Interviewer: The target is an SGNH hydrolase-type esterase domain-containing protein from an Oscillospiraceae bacterium.

Target sequence: MQAEHSVSKNELQNNVPAADQLRISPVRLFPQGGSKRVLFIGNSITWHAPRPQIGWSGDWGMAASSEDKDYVHRLMAALTARYGTLDYGIAQLAEWECTYPDGGHLLTEQFEAARAFCPDLVILRIGENMPKNSAPACRAYFEEMLDFLVPAGADVVVTDSFWRNDARDRMLSELAADRGYTLCRISDLEADDGMMAKGLFEHRGVSLHPGDLGMEAIAERLLAAVTSLWKGV

Starting minibinder: MFGFFRTPAYERALERFRDEFFEVVRENSGLDDDDLVDAMIDEFNPDNLFLLYDLEPLLGDEDERRAVARVRRAA

Structure prediction before any mutation:
């Protein structure tokens, strides 16, 4: 009855039942006829739609100043320059994070397009919105998500957190080691105020997201990890 | 967050967030607004503060609405 969606207004507004019907898909795919497919599994740092209530007007990784300065597009530009045309996609799983432990149903309901994309490389840069004390118990929740989204044989690069959480970051490191994924550490960036968008946004939540330098640092570390995996590609 | 219709899981997550939010308010009674927001960020991380904008239908009285508005304004 209330499930109708007609205009993407709801993520810019909240608490209005009619506005709940204004939805944006959490999956964006950019097929280019490329030789390989890269899927980004992330949260607001990967992609956040405009939300005027918090002063965020972007439609890219919060809080980069422009789309070409977020880590996704910095990384894809660098990979394209090195390896030729690539397809990519974004699966934005912030709702999956915050609905732990109940959010597993979202995978089949909202992320089938990301599964069907069938990536060759997955960048797992997520976890900051998990409940504070959910690690290490939440490992099975992450594994269910990875089993759904990551095809057999795909390369996976896992980051730890931009906003540090020792138990979660250890869980991610152990999961990566156990599954043979490549770990890309970024948690040291939080100690450098210059990596955040402080002073650029009035809302403190937005201002604590990576700014352009933080996004560049994330992308550079991911690039190093991917070029290590793709030697001779 | 992205604009999905409200699922039962999301409603349960909002209820948990509301309860935890008021626990943080109670545990930190007497802090000024900035220090209270610091405590909220420490508990919920910056992105989860955006859930405050979804709480309105779950708030039962004026004191609760005032507390949420206080943190939203200070954040």
């Amino acid at each position: 009855m209330q499930a109708e969606h007609s205009v993407s207004k709801n993520e810019l507004q909240n608490n209005v039942p009619a506005a709940d019907q204004l939805r944006i898909s959490p999956v964006r795919l950019f097929p280019q006829g490329g030789s390989k497919r890269v899927l980004f599994i992330g949260n607001s740092i990967t992609w956040h739609a405009p939300r005027p209530q918090i002063g965020w007007s972007g439609d890219w990784g919060m809080a980069a100043s422009s789309e070409d300065k977020d880590y996704v597009h910095r990384l894809m530009a660098a990979l394209t320059a090195r390896y030729g045309t690539l397809d990519y996609g974004i699966a934005q799983l912030a709702e999956w994070e915050c609905t732990y432990p109940d959010g597993g149903h979202l995978l089949t309901e909202q992320f089938e397009a990301a599964r069907a994309f069938c990536p060759d490389l997955v960048i797992l840069r997520i976890g900051e919105n998990m409940p504070k004390n959910s690690a290490p118990a939440c490992r099975a929740y992450f594994e269910e998500m990875l089993d759904f989204l990551v095809p057999a044989g795909a390369d996976v690069v896992v980051t730890d957190s931009f906003w540090r959480n020792d138990a979660r970051d250890r869980m991610l490191s152990e999961l990566a080691a156990d599954r043979g994924y490549t770990l890309c550490r970024i948690s040291d960036l939080e100690a450098d105020d210059g990596m955040m968008a402080k002073g650029l946004f009035e809302h403190r939540g937005v201002s604590l997201h990576p700014g352009d330098l933080g996004m560049e640092a994330i992308a550079e570390r991911l690039l190093a990890a991917v070029t290590s995996l793709w030697k001779g590609v | 967050m992205f604009g999905f219709f409200r699922t039962p899981a999301y409603e349960r997550a909002l209820e948990r967030f509301r309860d935890e939010f008021f626990e943080v308010v109670r545990e930190n009674s007497g802090l000024d607004d900035d220090d209270l927001v610091d405590a909220m960020i420490d508990e919920f991380n910056p992105d989860n503060l955006f859930l405050l904008y979804d709480l309105e239908p779950l708030l039962g009285d004026e004191d609760e609405r005032r507390a949420v508005a206080r943190v939203r304004r200070a954040a």

Designer: Every structure and effect here is a computational prediction, assessed at the interface rather than measured.

Interviewer: The first binder variant is R16F with L55N. In helix 1, R16 hydrogen-bonds to the target's Y100 backbone and forms a salt bridge with its D102. L55, in helix 3, has no steady contact.

Designer: The pair is predicted to be strongly deleterious, and no reliable pose emerges. Phenylalanine cannot make either of arginine's polar interactions, a plausible cause, though L55N may contribute.

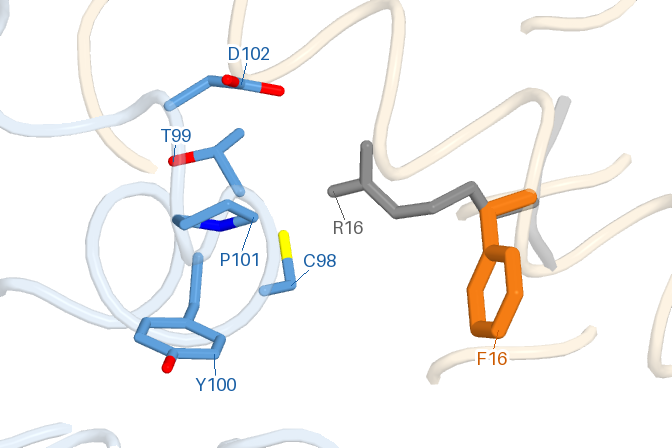
R16F overlaid on the parent's pose near target Y100 and D102, with the old side chain gray, the new one orange and target residues blue. Here and below, any dashes link polar atoms that lie close in one sampled model; the text follows the consensus of the predictions, so the two can differ.

Interviewer: What about F5W and D47I? Loop residue F5 grazes target A3 and R23. D47, in helix 3, hydrogen-bonds to target S44 and N129 and rests against N129 and W163.

Designer: These are predicted to be deleterious. W5 only brushes target R23. I47 still lies against target S44 and N129 but cannot hydrogen-bond to them, suggesting that this spot prefers a polar side chain.

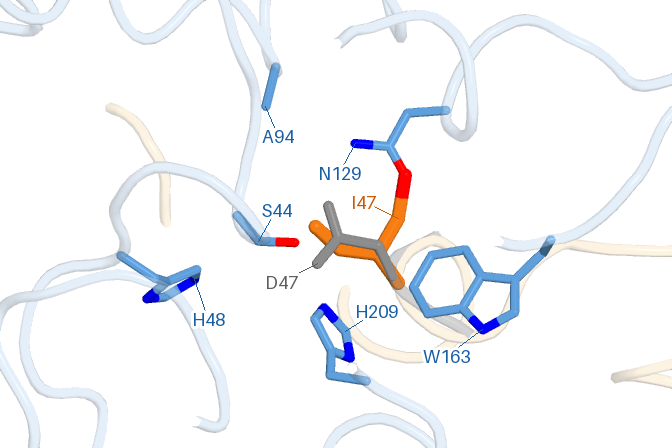
D47I beside target S44, N129 and W163.

Interviewer: Next come M1L and E56T. M1 just reaches target H48, and E56 in helix 3 has no consistent partner.

Designer: The predicted effect is neutral. L1 skims target I24 and H48, while T56 stays unengaged, so little is gained or lost.

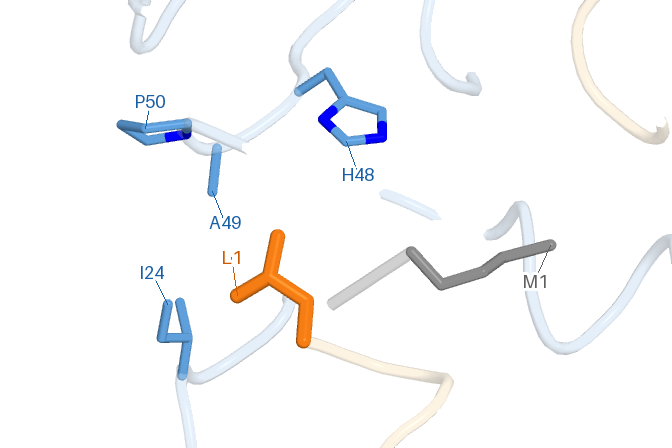
M1L near target I24 and H48, with the old binder overlaid on the new pose.

Interviewer: And I41K with E43D, in helix 2? I41 sits against target L208, and E43 forms a salt bridge with target K132.

Designer: That variant is predicted to be strongly deleterious, with no dependable placement on the target. A charged lysine probably suits the leucine surface poorly, although the shorter acid at 43 could also matter.

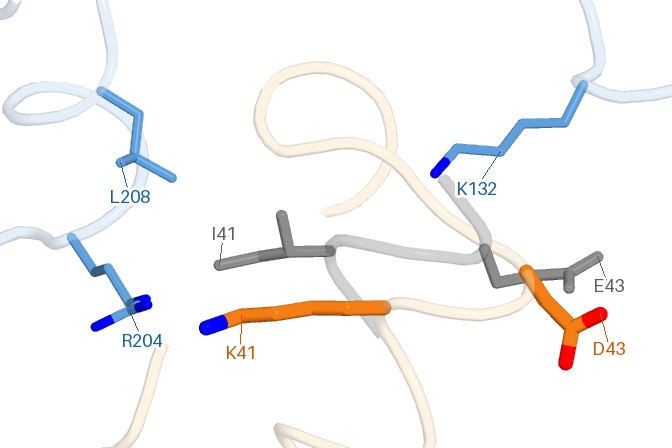
I41K and E43D with target K132 and L208.

Interviewer: Take N45Q and Y53G. Loop residue N45 hydrogen-bonds to the target's E128 backbone, and Y53 in helix 3 covers target Q53 and I54.

Designer: The combination is predicted to be deleterious. The binder shifts, Q45 trades its hydrogen bond for contact with target W163, and G53 loses hold of the target. Glycine removes packing and tends to destabilize helices, which may explain part of it.

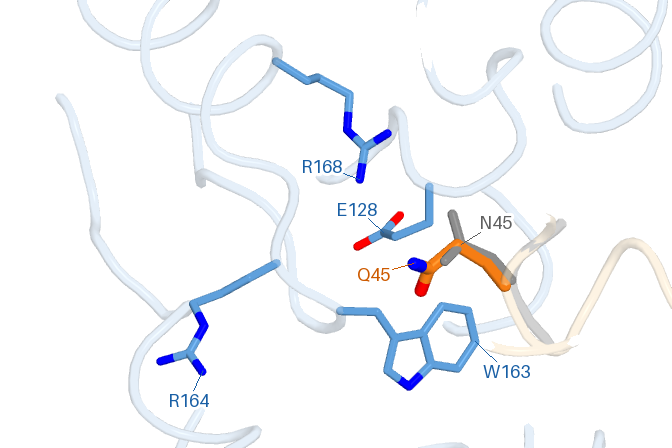
N45Q near target E128 and W163.

Interviewer: How about F5Q, P46I and F50W? F5 makes only glancing contacts. In helix 3, P46 meets target W163, G205 and L208, while F50 nestles among target I54, M62, H203, G205, V206 and H209.

Designer: Together they are predicted to be strongly deleterious. The pose moves, Q5 leans on target R23, and I46 keeps proline's partners. W50, however, leaves the pocket and merely grazes target R51. Tryptophan is probably too bulky to fit.

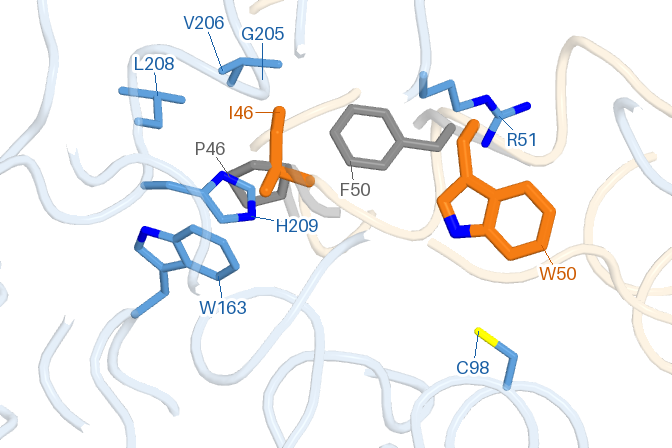
F50W and P46I around target R51, W163, V206 and L208.

Interviewer: Then D42N and F50L? D42, in helix 2, pairs with target K132, and F50 fills that pocket.

Designer: The prediction is strongly deleterious. The binder repositions, N42 replaces the salt bridge with a backbone hydrogen bond, and L50 retains only target I54. With both a larger and a smaller replacement losing contacts, the pocket seems matched to phenylalanine.

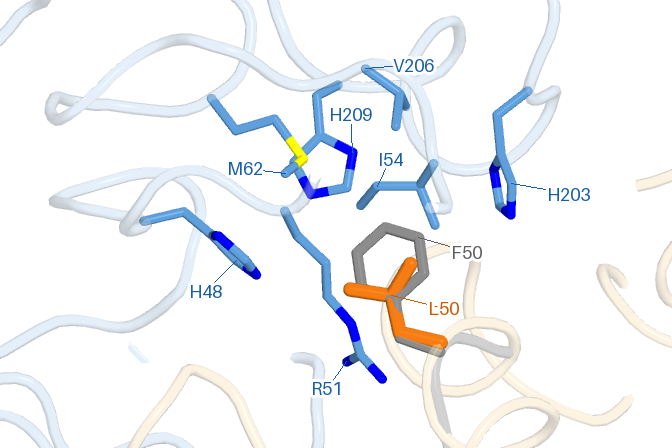
F50L with target I54, M62, V206 and H209.

Interviewer: Consider M1D, F4I and E56L. M1 brushes target H48, loop residue F4 brushes target R23 and I24, and E56 has no steady partner.

Designer: This set is predicted to be deleterious. D1 gains a salt bridge with target R51, I4 skims target R23 and E95, and L56 remains unengaged. The pose shifts, but the contacts offer no clear explanation.

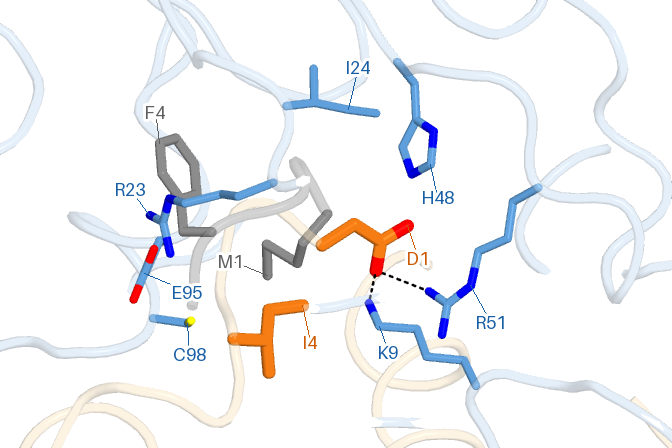
M1D and F4I near target R23, R51 and E95.

Interviewer: What of F4Q with T7S? F4 lightly touches target R23 and I24, and T7, in the same loop, is at the fringe of target E95, H105 and L106.

Designer: They are predicted to be beneficial, and this becomes the parent sequence. S7 hydrogen-bonds to target E95, while Q4 stays peripheral. Binder M1, F2 and F5 gain packing, though D42 loses its salt bridge. The new hydrogen bond may help settle the loop, but neither mutation is tested alone.

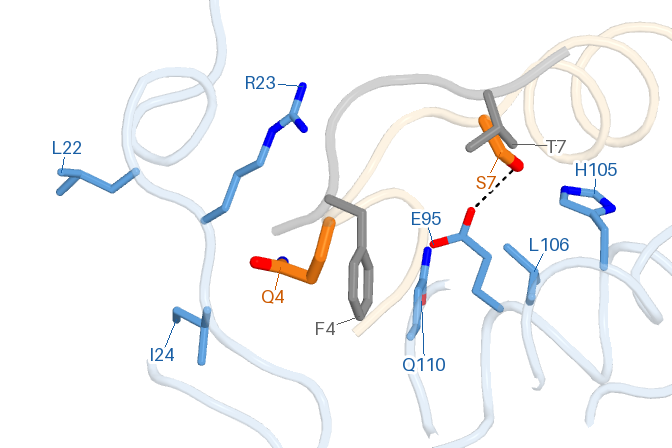
F4Q and T7S near target R23, I24 and E95.

Interviewer: Now R12H, R16F and I41H. Both helix 1 arginines form salt bridges with target D102, R16 also bonds to the target's Y100 backbone, and I41 contacts target L208.

Designer: The trio is predicted to be strongly deleterious, leaving the pose uncertain. Target D102 probably needs positive partners and L208 a nonpolar one, though these losses cannot be separated.

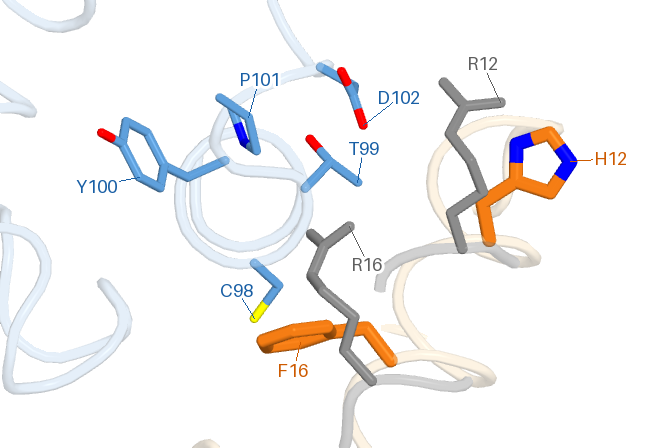
R16F and R12H beside target Y100 and D102.

Interviewer: And F5R with R12K? F5 now rests on target P26 and Q110, and R12 pairs with target D102.

Designer: Here the prediction is neutral. R5 only grazes target R23, while K12 keeps the salt bridge. Positive charge seems sufficient at 12, and F5's packing looks dispensable.

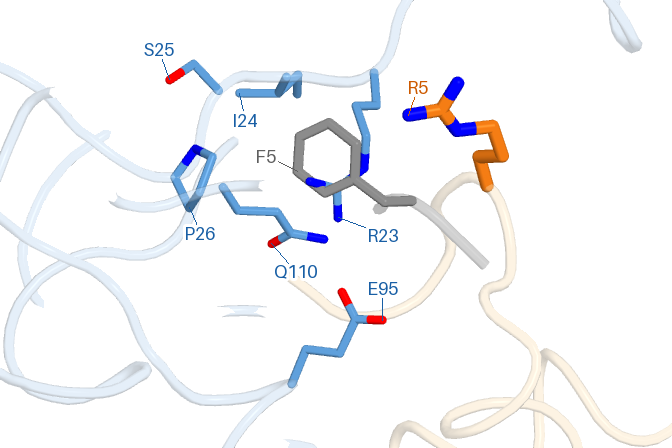
F5R near target R23, P26 and Q110.

Interviewer: Another variant has loop mutations F2S, R6N and N45S. F2 lies against target A94, C98 and N129, and R6 skims target P17. N45 hydrogen-bonds to the target's N129 and E128 backbone and contacts its W163.

Designer: These are predicted to be beneficial, and all join the parent sequence. S2 hydrogen-bonds to target R51, and N6 brushes target R23 and E95. S45 keeps the target N129 and W163 interactions. Small polar residues may suit both sites, but the credit cannot be divided.

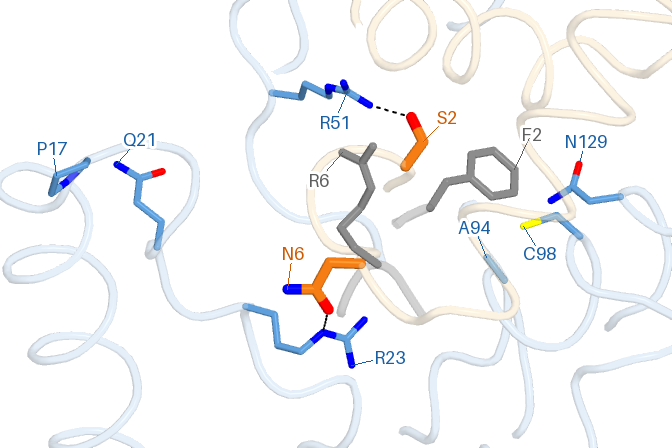
R6N and F2S with target R23, R51 and C98.

Interviewer: What about S45R and A75H? S45 engages target N129 and W163, and the terminal A75 shares a backbone hydrogen bond with target R204.

Designer: That pair is predicted to be strongly deleterious. H75 keeps the bond and adds contact with target H203. R45 abandons serine's partners for a salt bridge with target E190, and binder D47 and F50 lose some packing. A long side chain at 45 may disturb these neighbors.

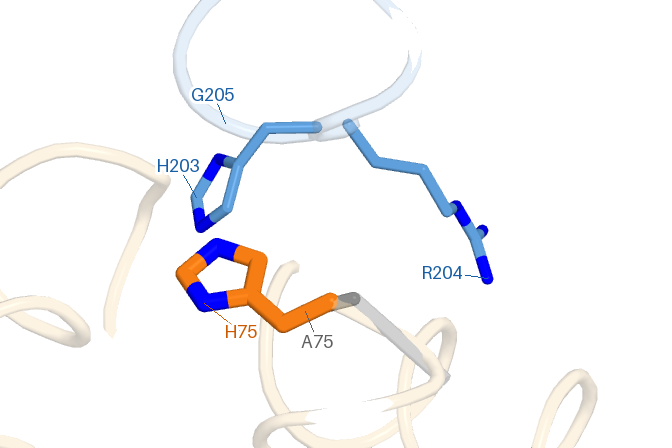
A75H beside target H203 and R204.

Interviewer: Next are E43R and Y53L. E43 now hardly reaches target K132, and Y53 lies on target Q53 and I54.

Designer: The variant is predicted to be beneficial and becomes the parent sequence. R43 remains marginal, while L53 sits against target R51 and Q53. Binder S2 gains a hydrogen bond to target H48, and S7's backbone gains one to target E95. Unlike glycine, leucine preserves packing and favors a helix, though R43 may contribute too.

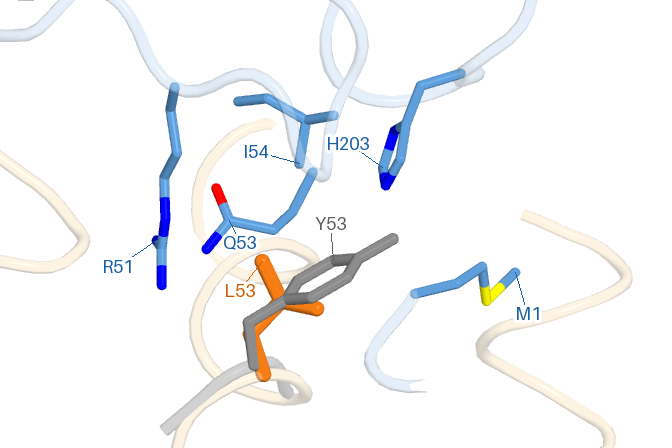
Y53L with target R51, Q53 and I54.

Interviewer: And V37W with D54Q? V37 in helix 2 contacts target R204, and D54 in helix 3 forms a salt bridge with target R51.

Designer: They are predicted to be deleterious. W37 extends onto target G205, but Q54 scarcely touches target R51, and binder M1 loses packing against target W47, H48 and A49. Those losses plausibly outweigh the added contacts around target R204.

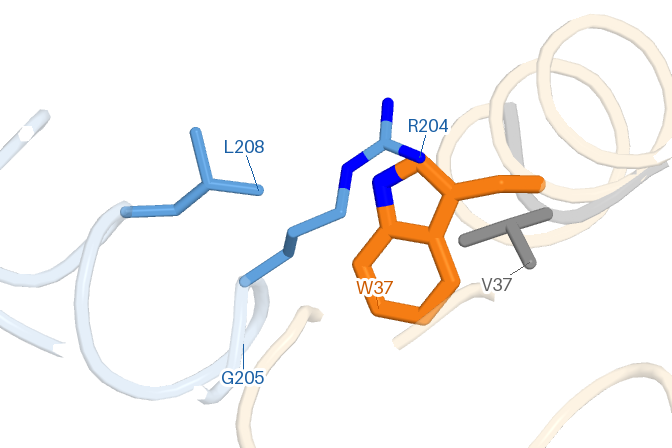
V37W beside target R204 and G205.

Interviewer: Which design is best overall?

Designer: The one carrying F2S, F4Q, R6N, T7S, E43R, N45S and Y53L. It is predicted to be much better than the start, with a confidently modelled interface.

Its sequence is: MSGQFNSPAYERALERFRDEFFEVVRENSGLDDDDLVDAMIDRFSPDNLFLLLDLEPLLGDEDERRAVARVRRAA

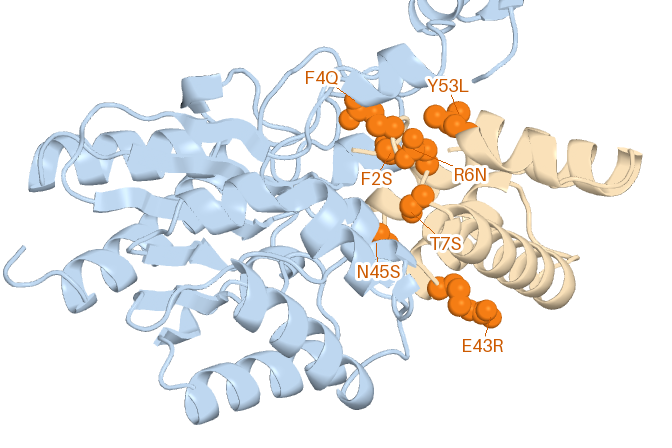
The final complex, with the target pale blue, the binder pale orange and changed side chains as orange spheres.

Interviewer: What does this target want from a binder?

Designer: The predictions favor phenylalanine at binder position 50, filling the pocket around target M62, V206 and H209, and aspartate at 47, hydrogen-bonding to target S44, N129 and H209. They favor positive residues at 12 and 16 facing target D102, and an acid at 54 facing target R51. Nonpolar side chains suit 41 and 46, against target L208, and leucine suits 53. Serines at 2, 7 and 45 supply compact hydrogen bonds. Binder Y10 on target C98 and T99, and D38 paired with target R204, are also retained, though never varied.

The predictions argue against resizing F50, removing the charges at 16 or 54, or placing polar residues at 41, long ones at 45 or glycine at 53. Since mutations always come in groups, these preferences remain inferences.